Q: The target is a bacterial daunorubicin C-13 ketoreductase: MKKVFITGSTTGLGFLEAKKLIADGNEVVLHARNEKKAQAVMQKLPGAKGIVVGDLSSMTDLKNIAQEVNDFGTFDSIIHNAGVYSNDQKTIFKVNVLAPYVLTALITKPKSLIYTSSGMHLGSHFTMDKIESGVNYSASKLLILLLTKAIARKWQIPSNAVDPGWVPTRMGGDGANDDLKLGYLTQVKLVEDNTDFSGKYFYHDNETHYDQRADDIKLQDELLQRLAEISDIQLP

The starting nanobody, numbered sequentially, is: DVQLQESGGGLVQAGGSLRLSCAASGSLSEASQAGWWRQAPGKEREFVARITPGGYTKLADSVKGRFTISIDSAENTLALQMNRLKPEDTAVYYCFAWSGGYYWGQGTQVTVSS

Backbone model:
């Protein structure tokens, strides 16, 4: 039995991850953007341990989310599942990169961390000094991979990234066909299987190639310094 | 299954105070989260307050600074202390608990007269 926190767990892959983990006998704390969405998902997943509510694009909400998560105690795993794919590059940065960093810094160290990346990260472009003004989706997924590997190096706990692939996003909690299961089963296995993987990048249950910049320790440390400056929150 | 029963509602003048209580059958001391929602006539239910196992509380902005939520472990009850009440606080107040499932009480009426 594992104790798990999952961001963005009211719909899509986060909901399916939560549903599967609950069905497997784990204690799952959900995350919803607002109280109305929280009430709705509670009716669909009554077996969950609880729910934390807040908007990942709000620094005030991130601090409150972390405090409420910590009140549930120490987690075995945290799945940073939430993400946005849009034209709003400031929101992409806040949700896909800054929120995982802030929550990682403020929540009591779990035994394992899972971050959501994408194959779209390959060959992406960013300027470190300008990330606060916005990044596109592809760049955000390279930045989260850099964060994944930085945590793996600095904290000596399992910290891994998963590319779930392109899956239908209209899922309301239905059971999965094989393609849909490929989108969430890697995250579930990383929680349940007590593996020693750390600093790894997975696609559909397999380690796969990634942009070599993700291994650049200087670049990882530049990202951590920049995120600390932007948030005024140091990684412990 | 958990059964929840609210008490402490009633009529109070604006500026006054009221304390709601919610008694639970079984598992409230093991509840992962508990709290209050309210419903004014002709409106949807709205969130009021929530408390988590370690004592973290969240209150709706409309009641922040006026309401306090707590759990009395010895009495196995959830409480909502309501101070400086306003006519806008008039509603049926429902407690909820998350304890191996999601449970609601029957509700208690709070009426704040001006």
């Amino acid at each position: 039995m594992k104790k798990v926190f999952i961001t963005g767990s009211t719909t899509g892959l986060g909901f399916l991850e939560a549903k599967k983990l609950i069905a497997d006998g784990n204690e799952v704390v959900l995350h919803a953007r607002n109280e109305k969405k929280a009430q709705a998902v509670m009716q669909k997943l009554p077996g969950a341990k609880g729910i934390v509510v807040g908007d990942l694009s709000s620094m005030t909400d991130l601090k409150n989310i972390a405090q409420e998560v910590n009140d549930f105690g120490t987690f075995d795993s945290i799945i940073h599942n939430a993400g946005v794919y849009s034209n709003d590059q400031k929101t992409i940065f806040k949700v896909n990169v800054l929120a995982p960093y802030v929550l990682t810094a403020l929540i009591t160290k779990p035994k394992s961390l899972i971050y959501t990346s994408s194959g779209m990260h390959l060959g992406s472009h960013f300027t470190m000094d300008k990330i606060e003004s916005g990044v596109n989706y592809s760049a955000s997924k390279l930045l989260i991979l850099l964060l994944t590997k930085a945590i793996a190096r600095k904290w000596q706990i399992p910290s891994n990234a998963v590319d779930p692939g392109w899956v239908p996003t209209r899922m309301g909690g239905d059971g999965a066909n094989d393609d849909l299961k490929l989108g969430y089963l890697t995250q579930v296995k990383l929680v349940e299987d007590n593996t020693d993987f750390s600093g790894k990048y997975f696609y559909h249950d397999n380690e796969t190639h990634y942009d070599q910049r993700a291994d650049d320790i200087k670049l990882q440390d530049e990202l951590l310094q920049r995120l600390a400056e932007i948030s005024d929150i140091q990684l412990p | 299954d958990v059964q929840l029963q609210e008490s402490g509602g009633g009529l109070v003048q604006a500026g006054g105070s009221l304390r709601l209580s919610c008694a639970a059958s079984g598992s409230l001391s093991e509840a992962s989260q508990a709290g209050w929602w309210r419903q004014a006539p002709g409106k949807e239910r709205e969130f009021v307050a929530r408390i988590t196992p370690g004592g973290y509380t969240k209150l709706a902005d409309s009641v922040k600074g006026r309401f306090t939520i707590s759990i009395d472990s010895a009495e196995n009850t959830l409480a909502l202390q309501m101070n400086r009440l306003k006519p806008e606080d008039t509603a049926v107040y429902y407690c909820f608990a998350w304890s191996g499932g999601y449970y609601w009480g029957q509700g208690t009426q709070v009426t704040v007269s001006s």

All structures and binding outcomes here are computed predictions, not measurements.

What does Ser99Lys/Gly100Pro do in CDR3?

A: This variant is predicted to bind more tightly and becomes the running best. Neither original residue holds the target, nor does Lys99, but Pro100 rests against target Gly47 and Ala48. Binder Gly101 gains a backbone hydrogen bond with target Pro46. Proline may stiffen the loop helpfully, though the mutations' effects cannot be separated.

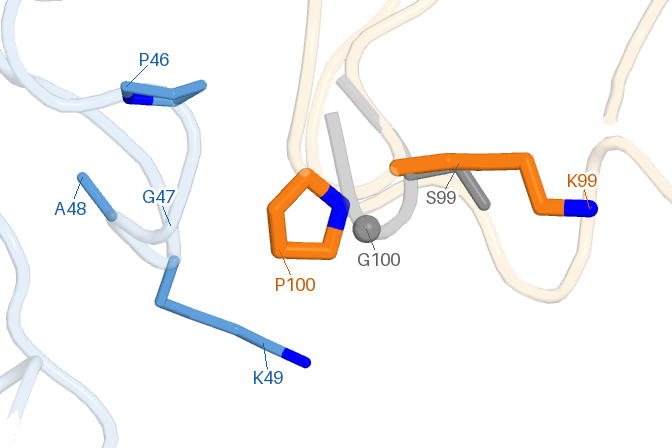
Ser99Lys/Gly100Pro near target Pro46 to Lys49, with old side chains gray, new ones orange and target residues blue. Only one of the repeated predictions is pictured each time, with dashes for its possible hydrogen bonds; the text goes by what most predictions agree on, which may be fewer bonds.

Q: What about Trp98Ile, also in CDR3?

A: Predicted binding tightens, so it is carried forward. Tryptophan touches target Met42, Pro46 and Ala48 and hydrogen-bonds to the backbone of Ala48 and Lys49. Isoleucine keeps only Met42, a suitably hydrophobic partner. Meanwhile binder Thr52 shifts its hydrogen bond from target Asp71 to Glu68. The contacts do not clearly explain the gain.

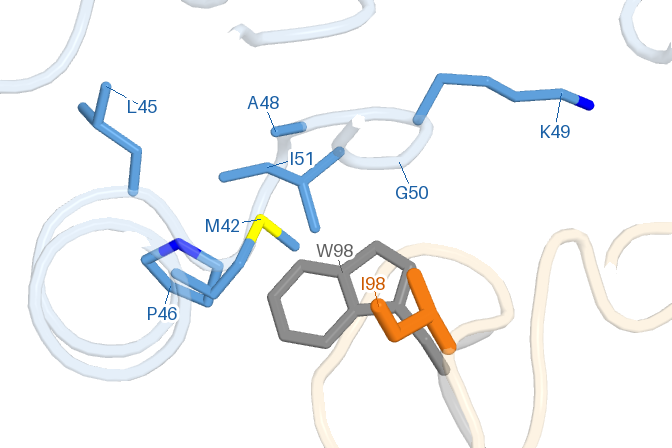
Trp98Ile with target Met42, Pro46, Ala48 and Lys49.

Q: And Leu28Ile in CDR1?

A: Predicted binding is about the same, and the running best stands. Neither side chain makes lasting contact with the target.

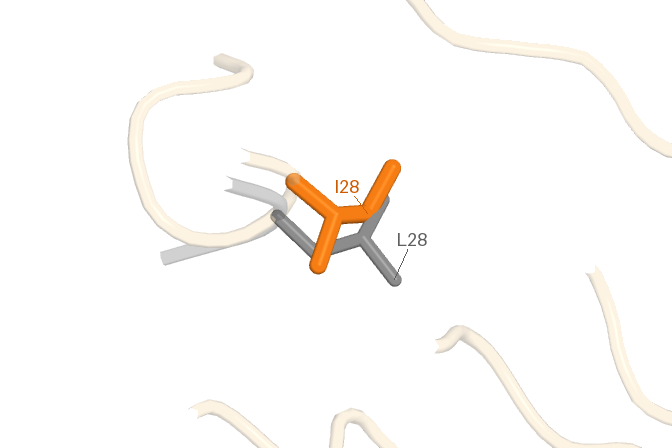
Leu28Ile, with no target residue close enough to be drawn.

Q: How does Thr52Ser in CDR2 fare?

A: It is predicted to bind more tightly and is kept. Serine retains the hydrogen bond to target Glu68 but gives up threonine's packing against Glu68, Asp71 and Phe72. Binder Gly54 gains a backbone-to-backbone hydrogen bond with Asp71, suggesting that losing the methyl group lets the loop settle against this helix.

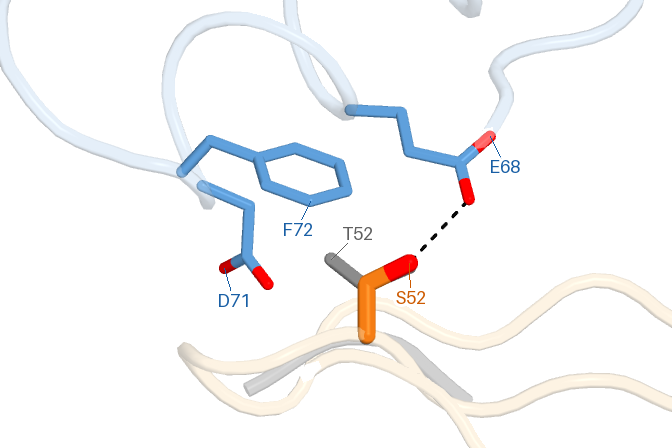
Thr52Ser with target Glu68, Asp71 and Phe72.

Q: What happens with Leu28Ile/Tyr102Trp?

A: Tighter binding is predicted, making this the running best. Ile28 still stays clear of the target. In CDR3, Tyr102 touches target Met42, while the broader tryptophan ring covers Gln39 too. Since Leu28Ile alone was neutral earlier, tryptophan is the likelier contributor.

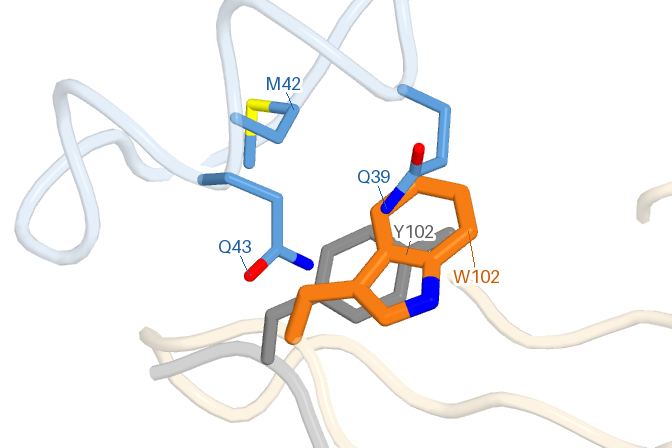
Tyr102Trp with target Gln39, Met42 and Gln43.

Q: What does Tyr56His/Gly101Asp do, spanning CDR2 and CDR3?

A: It is predicted to bind far more weakly and is dropped. In the running best, Tyr56 lies along target Gln67, Glu68 and Asp71, and Gly101 bonds to the Pro46 backbone. The variant has no reliable modelled placement, so a smaller ring and a charged side chain replacing glycine are both only suspects.

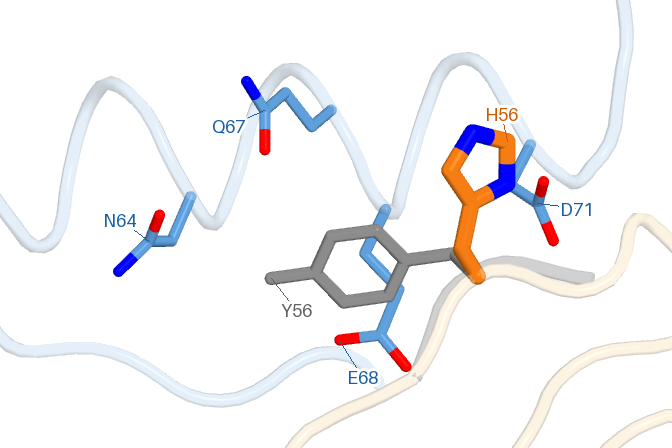
Tyr56His laid onto the earlier design's pose, with target Gln67, Glu68 and Asp71.

Q: And Gln33Val/Tyr56Thr, in CDR1 and CDR2?

A: Predicted binding is much weaker, so neither mutation stays. Binder Gln33 hydrogen-bonds to target Glu68 and the Ile51 backbone, whereas nonpolar valine merely grazes Ile51 and Phe72. Thr56 hydrogen-bonds to Asp71 but covers less helix than tyrosine. Binder Ser52 switches from Glu68 to Asp71, and Gly54 loses its bonds to Asp71. Either mutation could have unsettled this network.

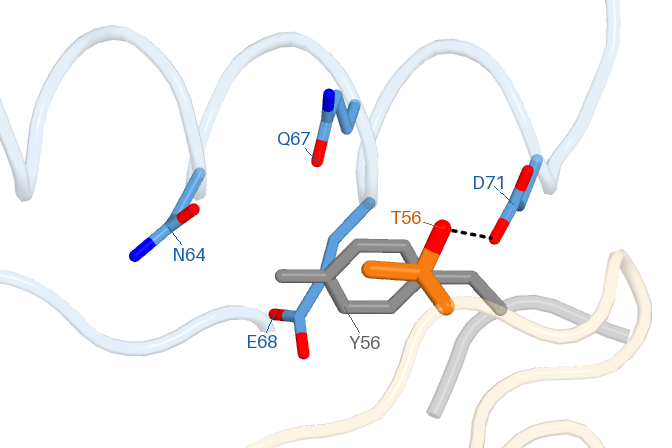
Tyr56Thr with target Gln67, Glu68 and Asp71.

Q: What about Ser32Tyr/Gly54Tyr, in the same loops?

A: This variant is expected to bind far more weakly and is set aside. Binder Ser32 normally hydrogen-bonds to the backbone of target Lys49, and Gly54 uses its own backbone to hold Asp71. Bulky rings might crowd either close approach, but no dependable complex emerges to show it.

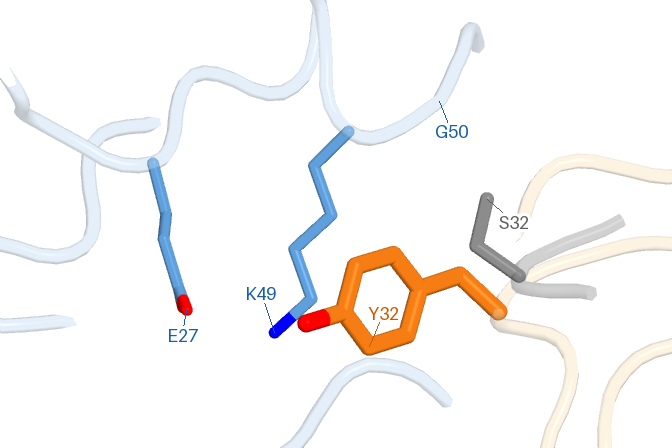
Ser32Tyr with target Glu27, Lys49 and Gly50.

Q: How does Ser52Lys/Trp102Glu turn out?

A: Much weaker binding is predicted, leaving the running best unchanged. The docking is too uncertain to assign new contacts. Lysine may be too long for serine's place beside target Glu68 and Asp71, while glutamate cannot reproduce tryptophan's broad contact with Gln39 and Met42.

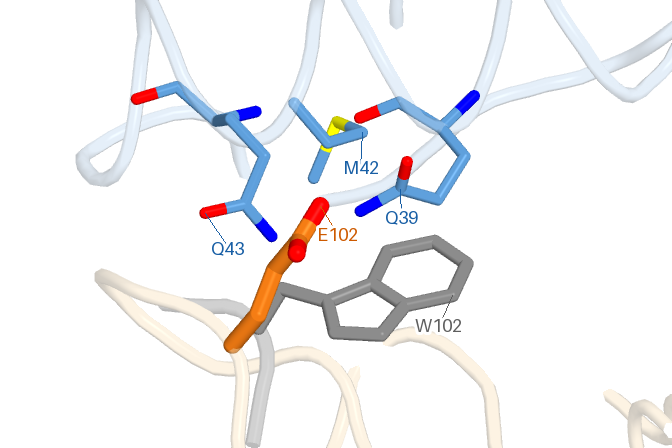
Trp102Glu laid onto the earlier design's pose, with target Gln39, Met42 and Gln43.

Q: What comes of Gly54Leu/Pro100Leu?

A: It is predicted to bind far more weakly and is discarded. Leu54 touches target Asp71 and keeps some hydrogen bonding there, but glycine's backbone-to-backbone link disappears. Leu100 loses proline's contact with target Gly47. Glycine and proline both shape loops, so either replacement may distort the fit.

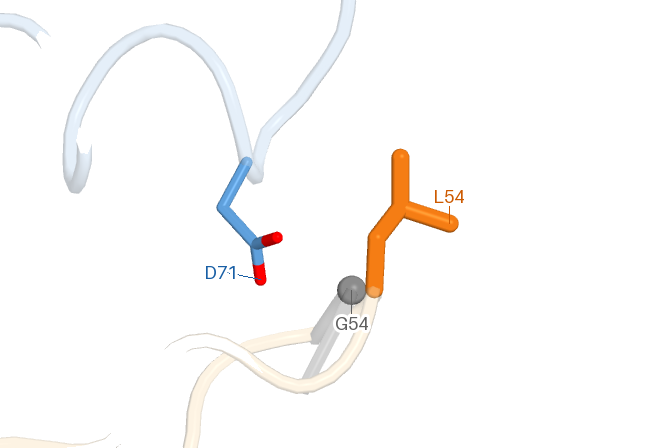
Gly54Leu with target Asp71.

Q: What if Ser52Thr restores the original residue?

A: The prediction is weaker binding, so serine stays. Threonine keeps the hydrogen bond to target Glu68 and extends packing from Asp71 to Glu68 and Phe72, yet binder Gly54 loses a backbone hydrogen bond to Asp71. Again, the methyl group seems to interfere with the loop's seating.

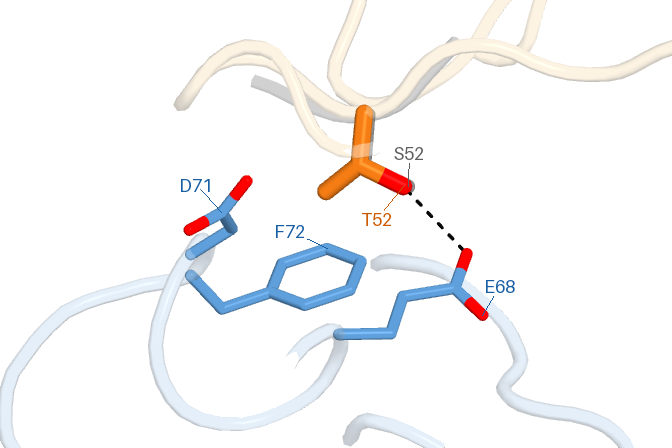
Ser52Thr with target Glu68, Asp71 and Phe72.

Q: And Ser52Arg?

A: Predicted binding weakens sharply, and it is not adopted. Arginine touches target Asp71 and Phe72 and bonds to the Asp71 backbone, but forms no salt bridge. Serine's bond to Glu68 disappears, as do binder Gln33's bond to Glu68, Pro53's contact with Phe72 and Gly54's backbone-to-backbone link. Bulk apparently outweighs complementary charge here.

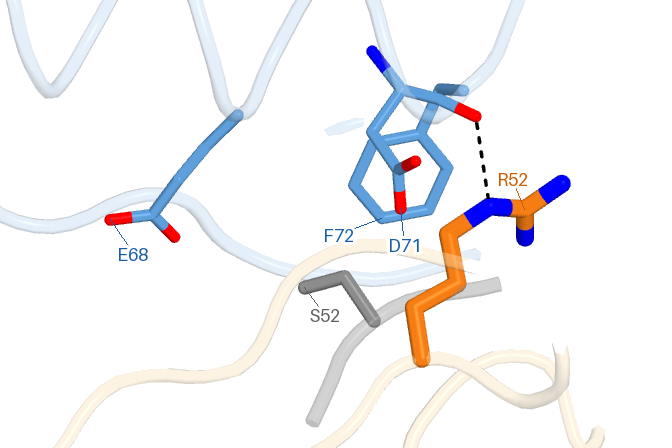
Ser52Arg with target Glu68, Asp71 and Phe72.

Q: What does Gln33His/Ser52Arg give?

A: It too is predicted to bind far more weakly and is dropped. Both original residues hydrogen-bond to target Glu68, and the variant finds no trustworthy arrangement. Arginine alone already causes a large predicted loss, so histidine's own effect is unclear.

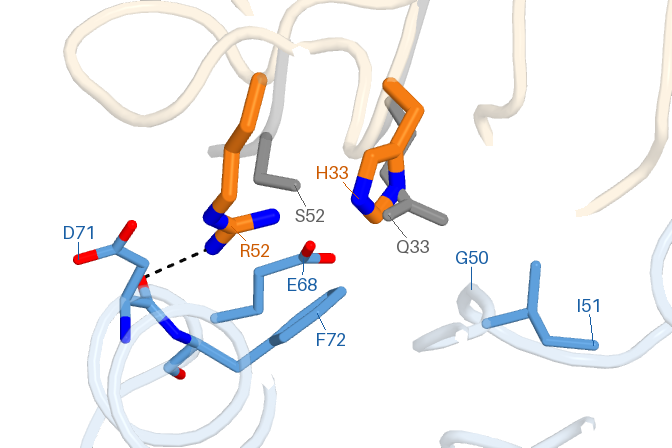
Gln33His/Ser52Arg with target Ile51, Glu68, Asp71 and Phe72.

Q: What about Pro53Arg/Lys58His in CDR2?

A: Far weaker binding is predicted, so the running best holds. Binder Pro53 sits against target Phe72, whereas arginine only brushes Asp71. Mostly uncharged His58 replaces lysine's salt bridge to target Glu35 with a hydrogen bond. Binder residues 54 to 56 lose backbone bonds to Asp71, and Tyr56's new contact with target Asn64 apparently cannot compensate.

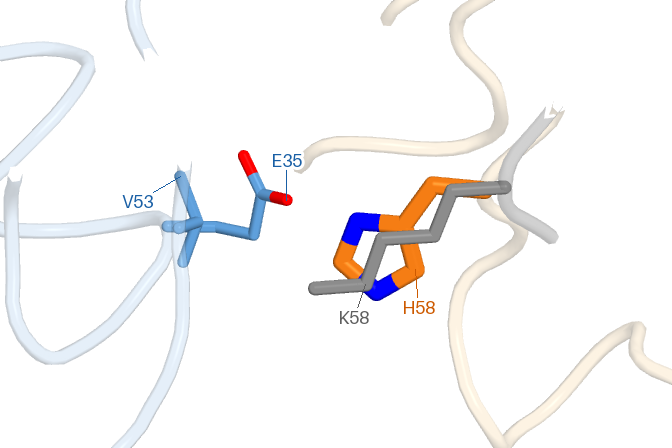
Lys58His with target Glu35 and Val53.

Q: Which design is best overall?

A: The one carrying Leu28Ile/Thr52Ser/Trp98Ile/Ser99Lys/Gly100Pro/Tyr102Trp. It has a confidently modelled interface and is predicted to bind far more tightly than the start.

Its sequence is: DVQLQESGGGLVQAGGSLRLSCAASGSISEASQAGWWRQAPGKEREFVARISPGGYTKLADSVKGRFTISIDSAENTLALQMNRLKPEDTAVYYCFAIKPGWYWGQGTQVTVSS

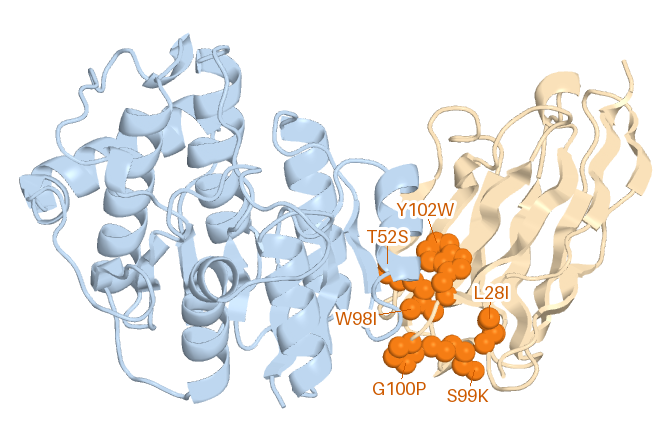
The final complex, target pale blue and binder pale orange, with side chains that differ from the start as orange spheres.

Q: What does this target want from a binder?

A: The predictions favor a CDR2 that hugs target Glu68, Asp71 and Phe72: small, polar Ser52, Pro53 against Phe72, Gly54 and Gly55 offering backbone bonds, and aromatic Tyr56 along the helix. In CDR1, polar Ser32 and Gln33 reach the target's backbone at Lys49 and Ile51.

Charges pair up, with binder Arg50 meeting target Glu35 and Glu68, Lys58 meeting Glu35, and framework Glu44 meeting Lys36. In CDR3, the predictions favor hydrophobic Ile98 and Trp102 on target Met42, with Pro100 and Gly101 against the Pro46–Gly47 loop.

They disfavor bulk at binder position 52, even when positively charged. Replacing the loop glycines or prolines, Gln33 or Tyr56 also looks risky, although that evidence comes only from paired mutations.